Substitutions in a nanobody against pyrimidine/purine nucleoside phosphorylase

Our target is a bacterial pyrimidine/purine nucleoside phosphorylase: MEVSQFDNVSVVKKANLYFDGKCVSHTVLFPDGTRKTLGVIFPAALTFNTGAPEIMEINAGTCRVRLAGSEDWQTYGAGQQFSVPGNSSFDIEVQETLDYVCHFA

The starting nanobody, numbered sequentially along its chain, is: QVQLVESGGGVVQPGRSLRLSCAASGFLSDVYWMGWYRQAPGKQRELVASIFVSPGRKNYADSVKGRFTISRDNSKNTMYLQMNSLKPEDTAVYYCATLSEEYGEFYKYWGQGTQVTVSS

Nothing here has been assayed; every structure and every effect on binding is a model's prediction.

1. We begin with the nanobody substitutions Y32→H in CDR1 and K108→S in CDR3. Y32 rests against target V12 and L29, while K108 only grazes target D32 and G33. Predicted binding is improved, and both substitutions are carried forward. H32 reaches the same residues with a smaller ring, and S108 makes no lasting contact. The contacts don't explain the gain or say which substitution supplies it.

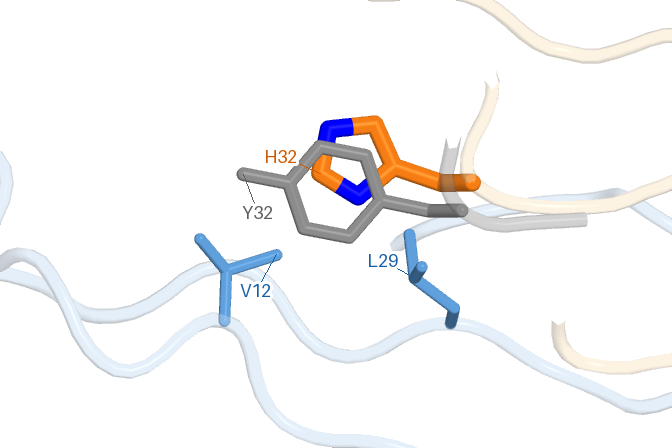
Y32→H, with the old side chain in gray, the new one in orange, and target V12 and L29 in blue. These views use one predicted model apiece and draw its polar contacts as dashes; the discussion ignores those that don't recur across predictions.

2. Next come S50→R and R57→L in CDR2. S50 hydrogen-bonds to the backbone of target P31, and R57 to target N8 and the V9 backbone. Computed binding goes down sharply from the best design so far, and the mutant cannot be placed reliably on the target. Arginine may be too large for serine's spot, and leucine's side chain cannot form hydrogen bonds.

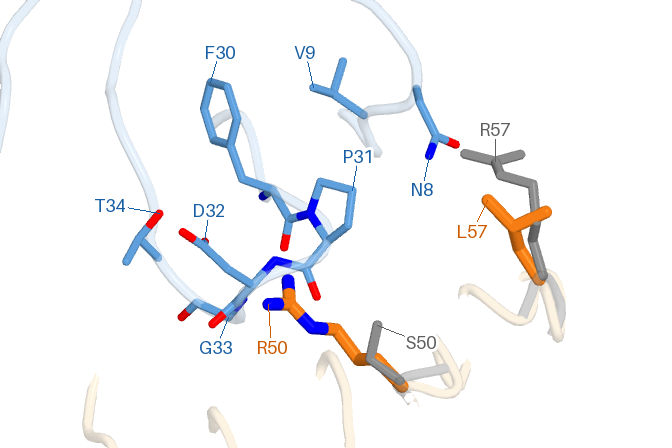
S50→R and R57→L, overlaid on the earlier pose beside target N8, V9 and P31.

3. Now take L28→I, E102→R and F106→W. The first two positions have no steady partner, while F106, in CDR3, lies against target T27 and R35. This mutant comes out ahead in the prediction, so we keep all three substitutions. I28 and R102 remain unengaged, but W106 covers target V12 and L29 as well as T27 and R35. Its larger ring plausibly buries more of this partly hydrophobic patch.

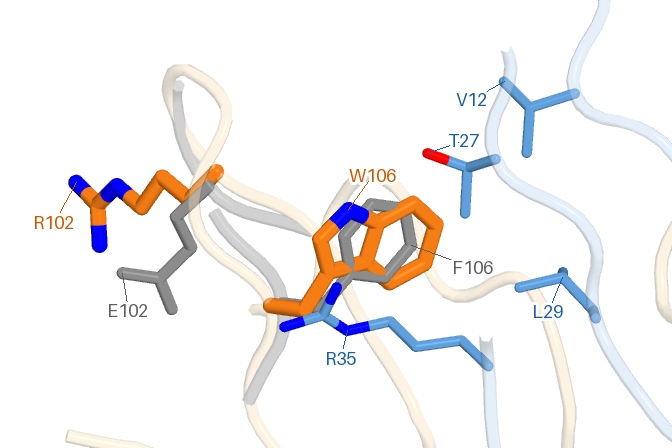
F106→W and E102→R, shown with target V12, T27, L29 and R35.

4. This mutant combines H32→V, W33→Y and S50→M. H32 touches target L29, W33 lies along the target's P31–G33 stretch, and both W33 and S50 hydrogen-bond to the target's P31 backbone. The combination is expected to reduce affinity greatly. No trustworthy bound arrangement emerges, perhaps because methionine lacks serine's hydroxyl and tyrosine cannot put a donor where tryptophan does.

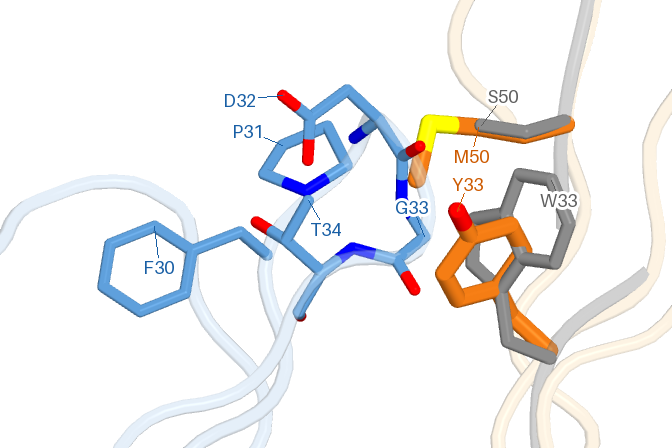
W33→Y and S50→M, overlaid on the earlier pose beside target F30 through T34.

5. Y103→G removes a CDR3 ring that has no persistent contact with the target. Predicted binding is essentially unchanged, and we stay with tyrosine. Glycine finds no partner either, so this side chain appears to contribute little.

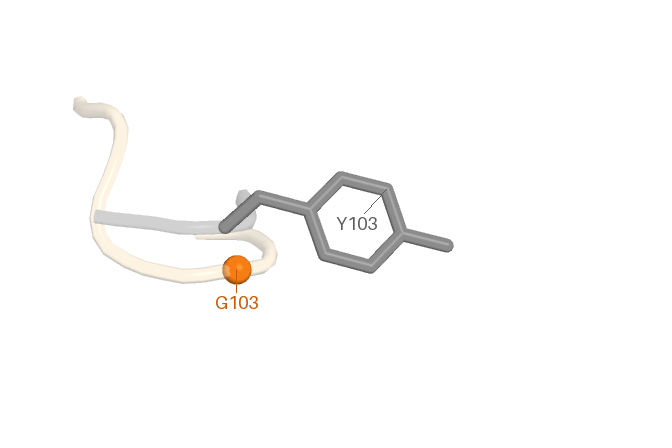
Y103→G, with no target residue near enough to draw.

6. N59→Q lengthens a CDR2 side chain that hydrogen-bonds to target N8 and leans on target P31. The mutant comes out about level in the prediction, and N59 stays. Glutamine retains the P31 contact but loses the hydrogen bond, suggesting that this bond alone is dispensable.

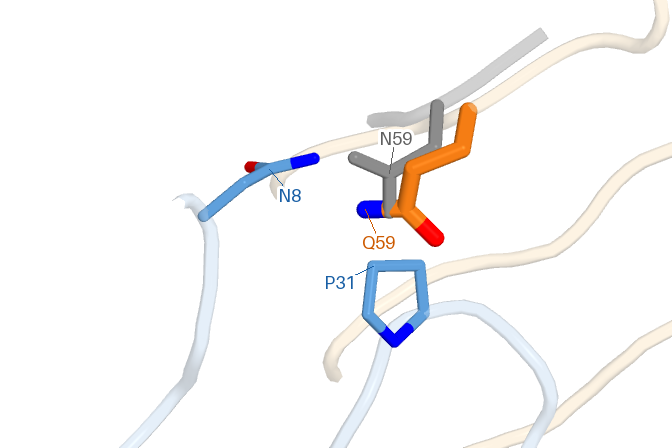
N59→Q beside target N8 and P31.

7. Here we have F52→K, S54→T and R57→I. F52 sits against target V9, S10, L29, F30 and P31, S54 brushes target S10, and R57 bonds to target N8 and V9. Predicted binding is greatly reduced, with no dependable placement of the nanobody. A likely reason is that lysine brings a charge into a largely nonpolar site while isoleucine gives up arginine's hydrogen bonds.

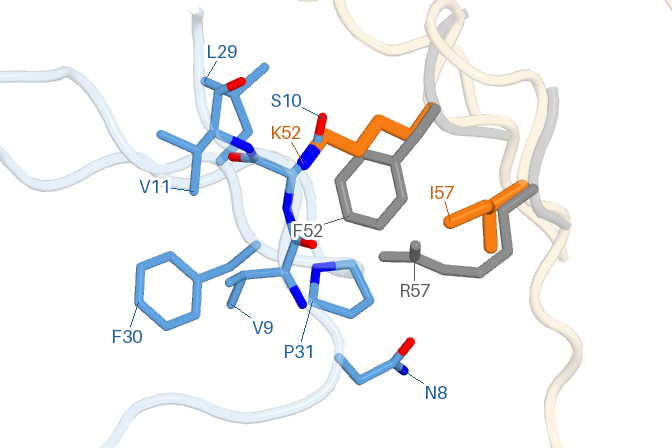
F52→K and R57→I, overlaid on the earlier pose beside target N8–V11 and L29–P31.

8. P55→G replaces a CDR2 proline that makes no regular contact with the target. The substitution is predicted to strengthen binding and joins the best design so far. G55 makes no such contact either, so the contacts offer no explanation. Possibly a more flexible backbone helps the neighboring F52 and R57 settle against the target.

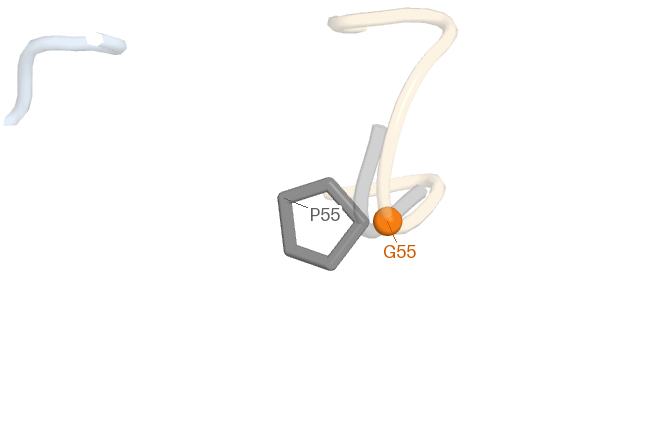
P55→G, with no target residue close enough to show.

9. Consider R57→G, N59→R and L99→F. R57 and N59 both bond to target N8, while L99, in CDR3, skims target L29, G33, T34 and R35. The mutant falls far behind in the prediction, and its position on the target is uncertain. An arginine at 59 apparently doesn't make up for the other changes, and the bulkier F99 may crowd the interface.

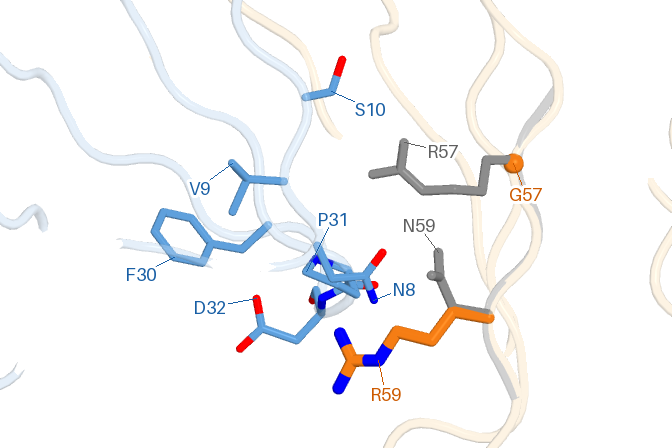
R57→G and N59→R, overlaid on the earlier pose beside target N8, V9 and P31.

10. W33→N, S50→I and F52→Y change the residues around target P31, where W33 and S50 bond to the backbone and F52 supplies a ring. Computed binding drops steeply, and no convincing complex forms. Losing tryptophan's broad face and serine's hydroxyl could account for this, so we cannot judge Y52 separately.

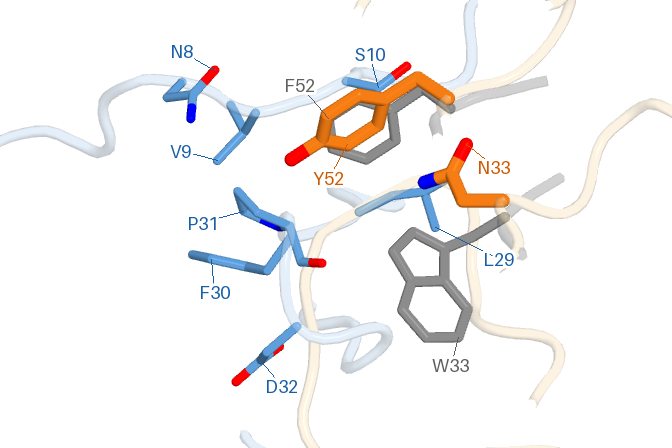
W33→N and F52→Y, overlaid on the earlier pose beside target N8–S10 and L29–D32.

11. With R57→P and L99→Y, we replace the arginine bonded to target N8 and V9 and the leucine lightly touching target L29 and G33–R35. The pair is predicted to weaken binding severely. Y99 presses against leucine's former neighbors and hydrogen-bonds to target R35, but P57 merely rests against target N8. The nanobody's framework Y37 also loses its hydrogen bond to the target's D32 backbone, hinting that the interface has shifted.

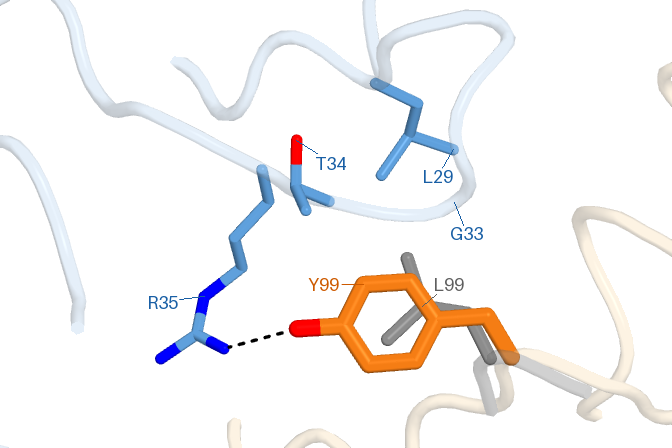
L99→Y beside target L29, G33, T34 and R35.

12. Now L99→Y is paired with H32→Y, which restores the starting residue. H32 contacts target L29, and L99 sits loosely by target L29 and G33–R35. Affinity is expected to be much reduced. Yet Y32 regains target V12, and Y99 again fits closely and bonds to target R35, so the contacts don't explain the loss. Tyrosine at 99, shared with the previous mutant, is the likelier cause, though it is not isolated.

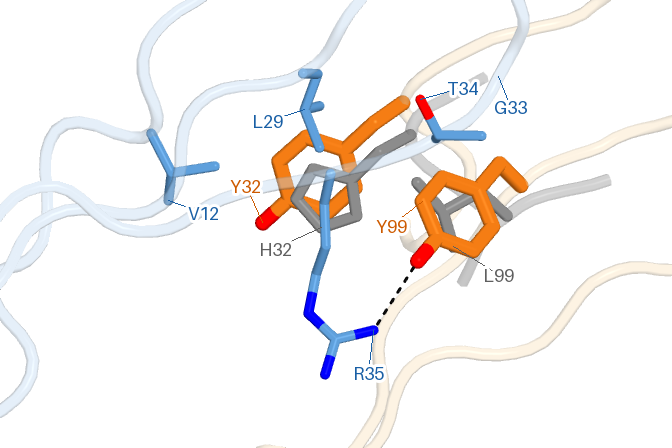
L99→Y and H32→Y with target V12, L29 and G33–R35.

13. W106→F, on its own, reverts the tryptophan that covers target V12, T27, L29 and R35. Computed binding goes down. Phenylalanine keeps the other contacts but no longer reaches V12. This isolates a benefit of tryptophan, probably from its wider span across the patch.

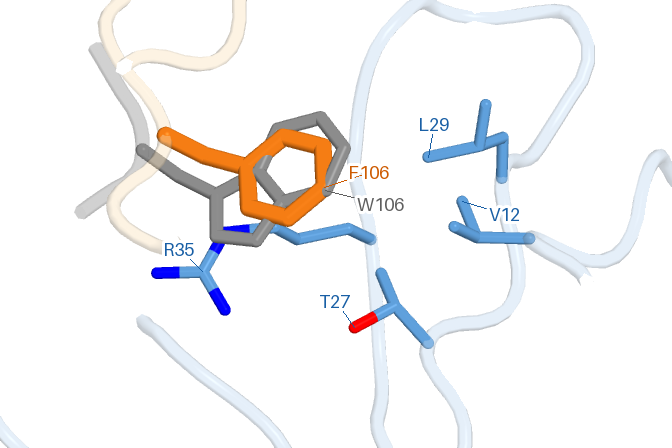
W106→F beside target V12, T27, L29 and R35.

14. We turn to R57→N and L99→F, changing the hydrogen-bond partner of target N8 and V9 and the leucine that grazes target L29 and G33–R35. This mutant comes out far behind in the prediction, without a reliable binding position. Asparagine may be too short to stand in for arginine, and a ring at 99 may again fit poorly.

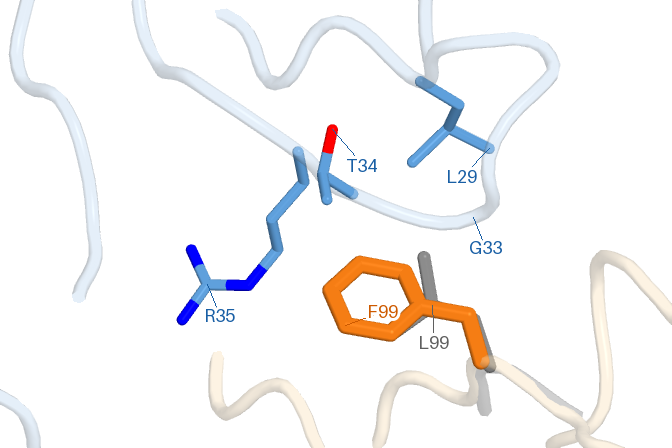
L99→F, overlaid on the earlier pose beside target L29 and G33–R35.

15. H32→S and W106→H alter residues that both touch target L29, with W106 also spanning target V12, T27 and R35. Predicted binding is sharply reduced, and the model cannot settle where the nanobody sits. These smaller, polar side chains probably cover the hydrophobic patch poorly.

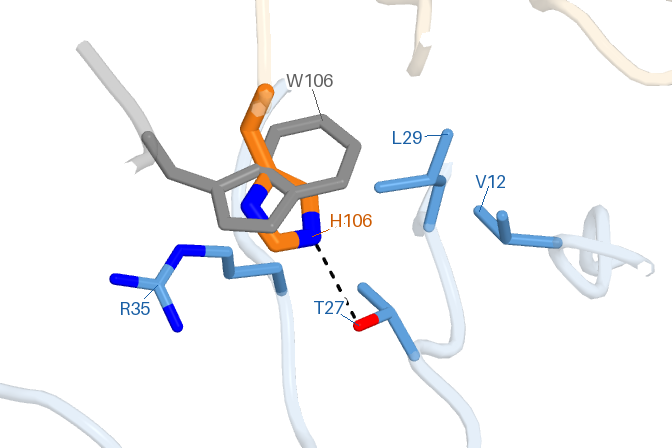
W106→H with target V12, T27, L29 and R35.

16. H32→M and N59→M replace the histidine against target L29 and the asparagine that bonds to target N8 and touches target P31. Together they are expected to reduce affinity. The methionines keep those neighbors, but M59 makes no hydrogen bond, and the nanobody's R57 loses its own bond to N8. Since N59→Q is tolerated, that further loss may be what matters, though M32 could contribute.

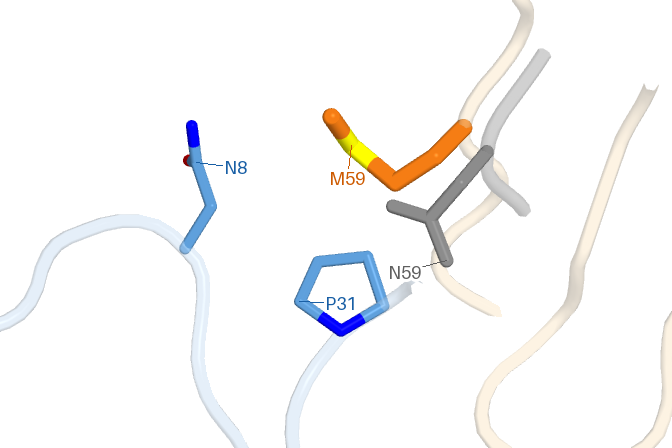
N59→M beside target N8 and P31.

17. R57→Q and N59→S shorten the side chains bonded to target N8, which also engage target V9 and P31, respectively. The pair is predicted to weaken binding. Q57 only brushes N8, S59 hardly reaches P31, and the nanobody's Y37 loses its bond to target D32. Polarity without sufficient reach seems inadequate here.

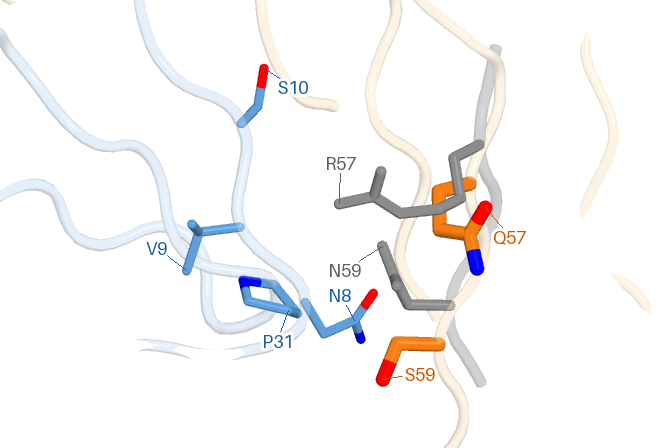
R57→Q and N59→S with target N8, V9, S10 and P31.

The best design overall is mutant 8, which carries L28→I, Y32→H, P55→G, E102→R, F106→W and K108→S. Its predicted binding is greatly improved over the start, though confidence in the modelled interface is only moderate.

Its sequence is: QVQLVESGGGVVQPGRSLRLSCAASGFISDVHWMGWYRQAPGKQRELVASIFVSGGRKNYADSVKGRFTISRDNSKNTMYLQMNSLKPEDTAVYYCATLSERYGEWYSYWGQGTQVTVSS

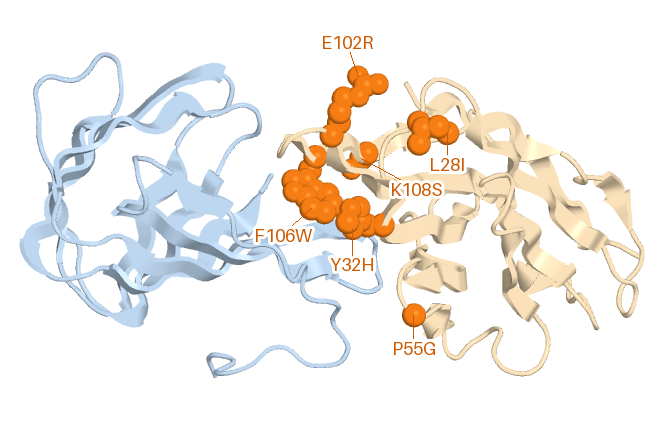
The final complex, with the target in pale blue, the nanobody in pale orange, and side chains that differ from the start as orange spheres.

So what does this target want from a binder? Around target P31, the predictions favor W33 and a small S50 bonding to the backbone, with a nonpolar F52 alongside and framework Y37 and L47 meeting target D32. At target N8 and V9, they favor a long hydrogen-bond donor, R57, supported by an amide at 59. The evidence for these choices comes mostly from combined substitutions, so individual shares are uncertain.

Over target V12, T27, L29 and R35, they favor the broad ring of W106, with H32 also touching L29. Away from the contacts, they prefer glycine to proline at nanobody position 55. Single substitutions support both W106 and G55.

The predictions argue against combinations that enlarge the nanobody's S50, replace its W33, F52 or R57, or put an aromatic ring in place of L99, even when that ring adds contacts.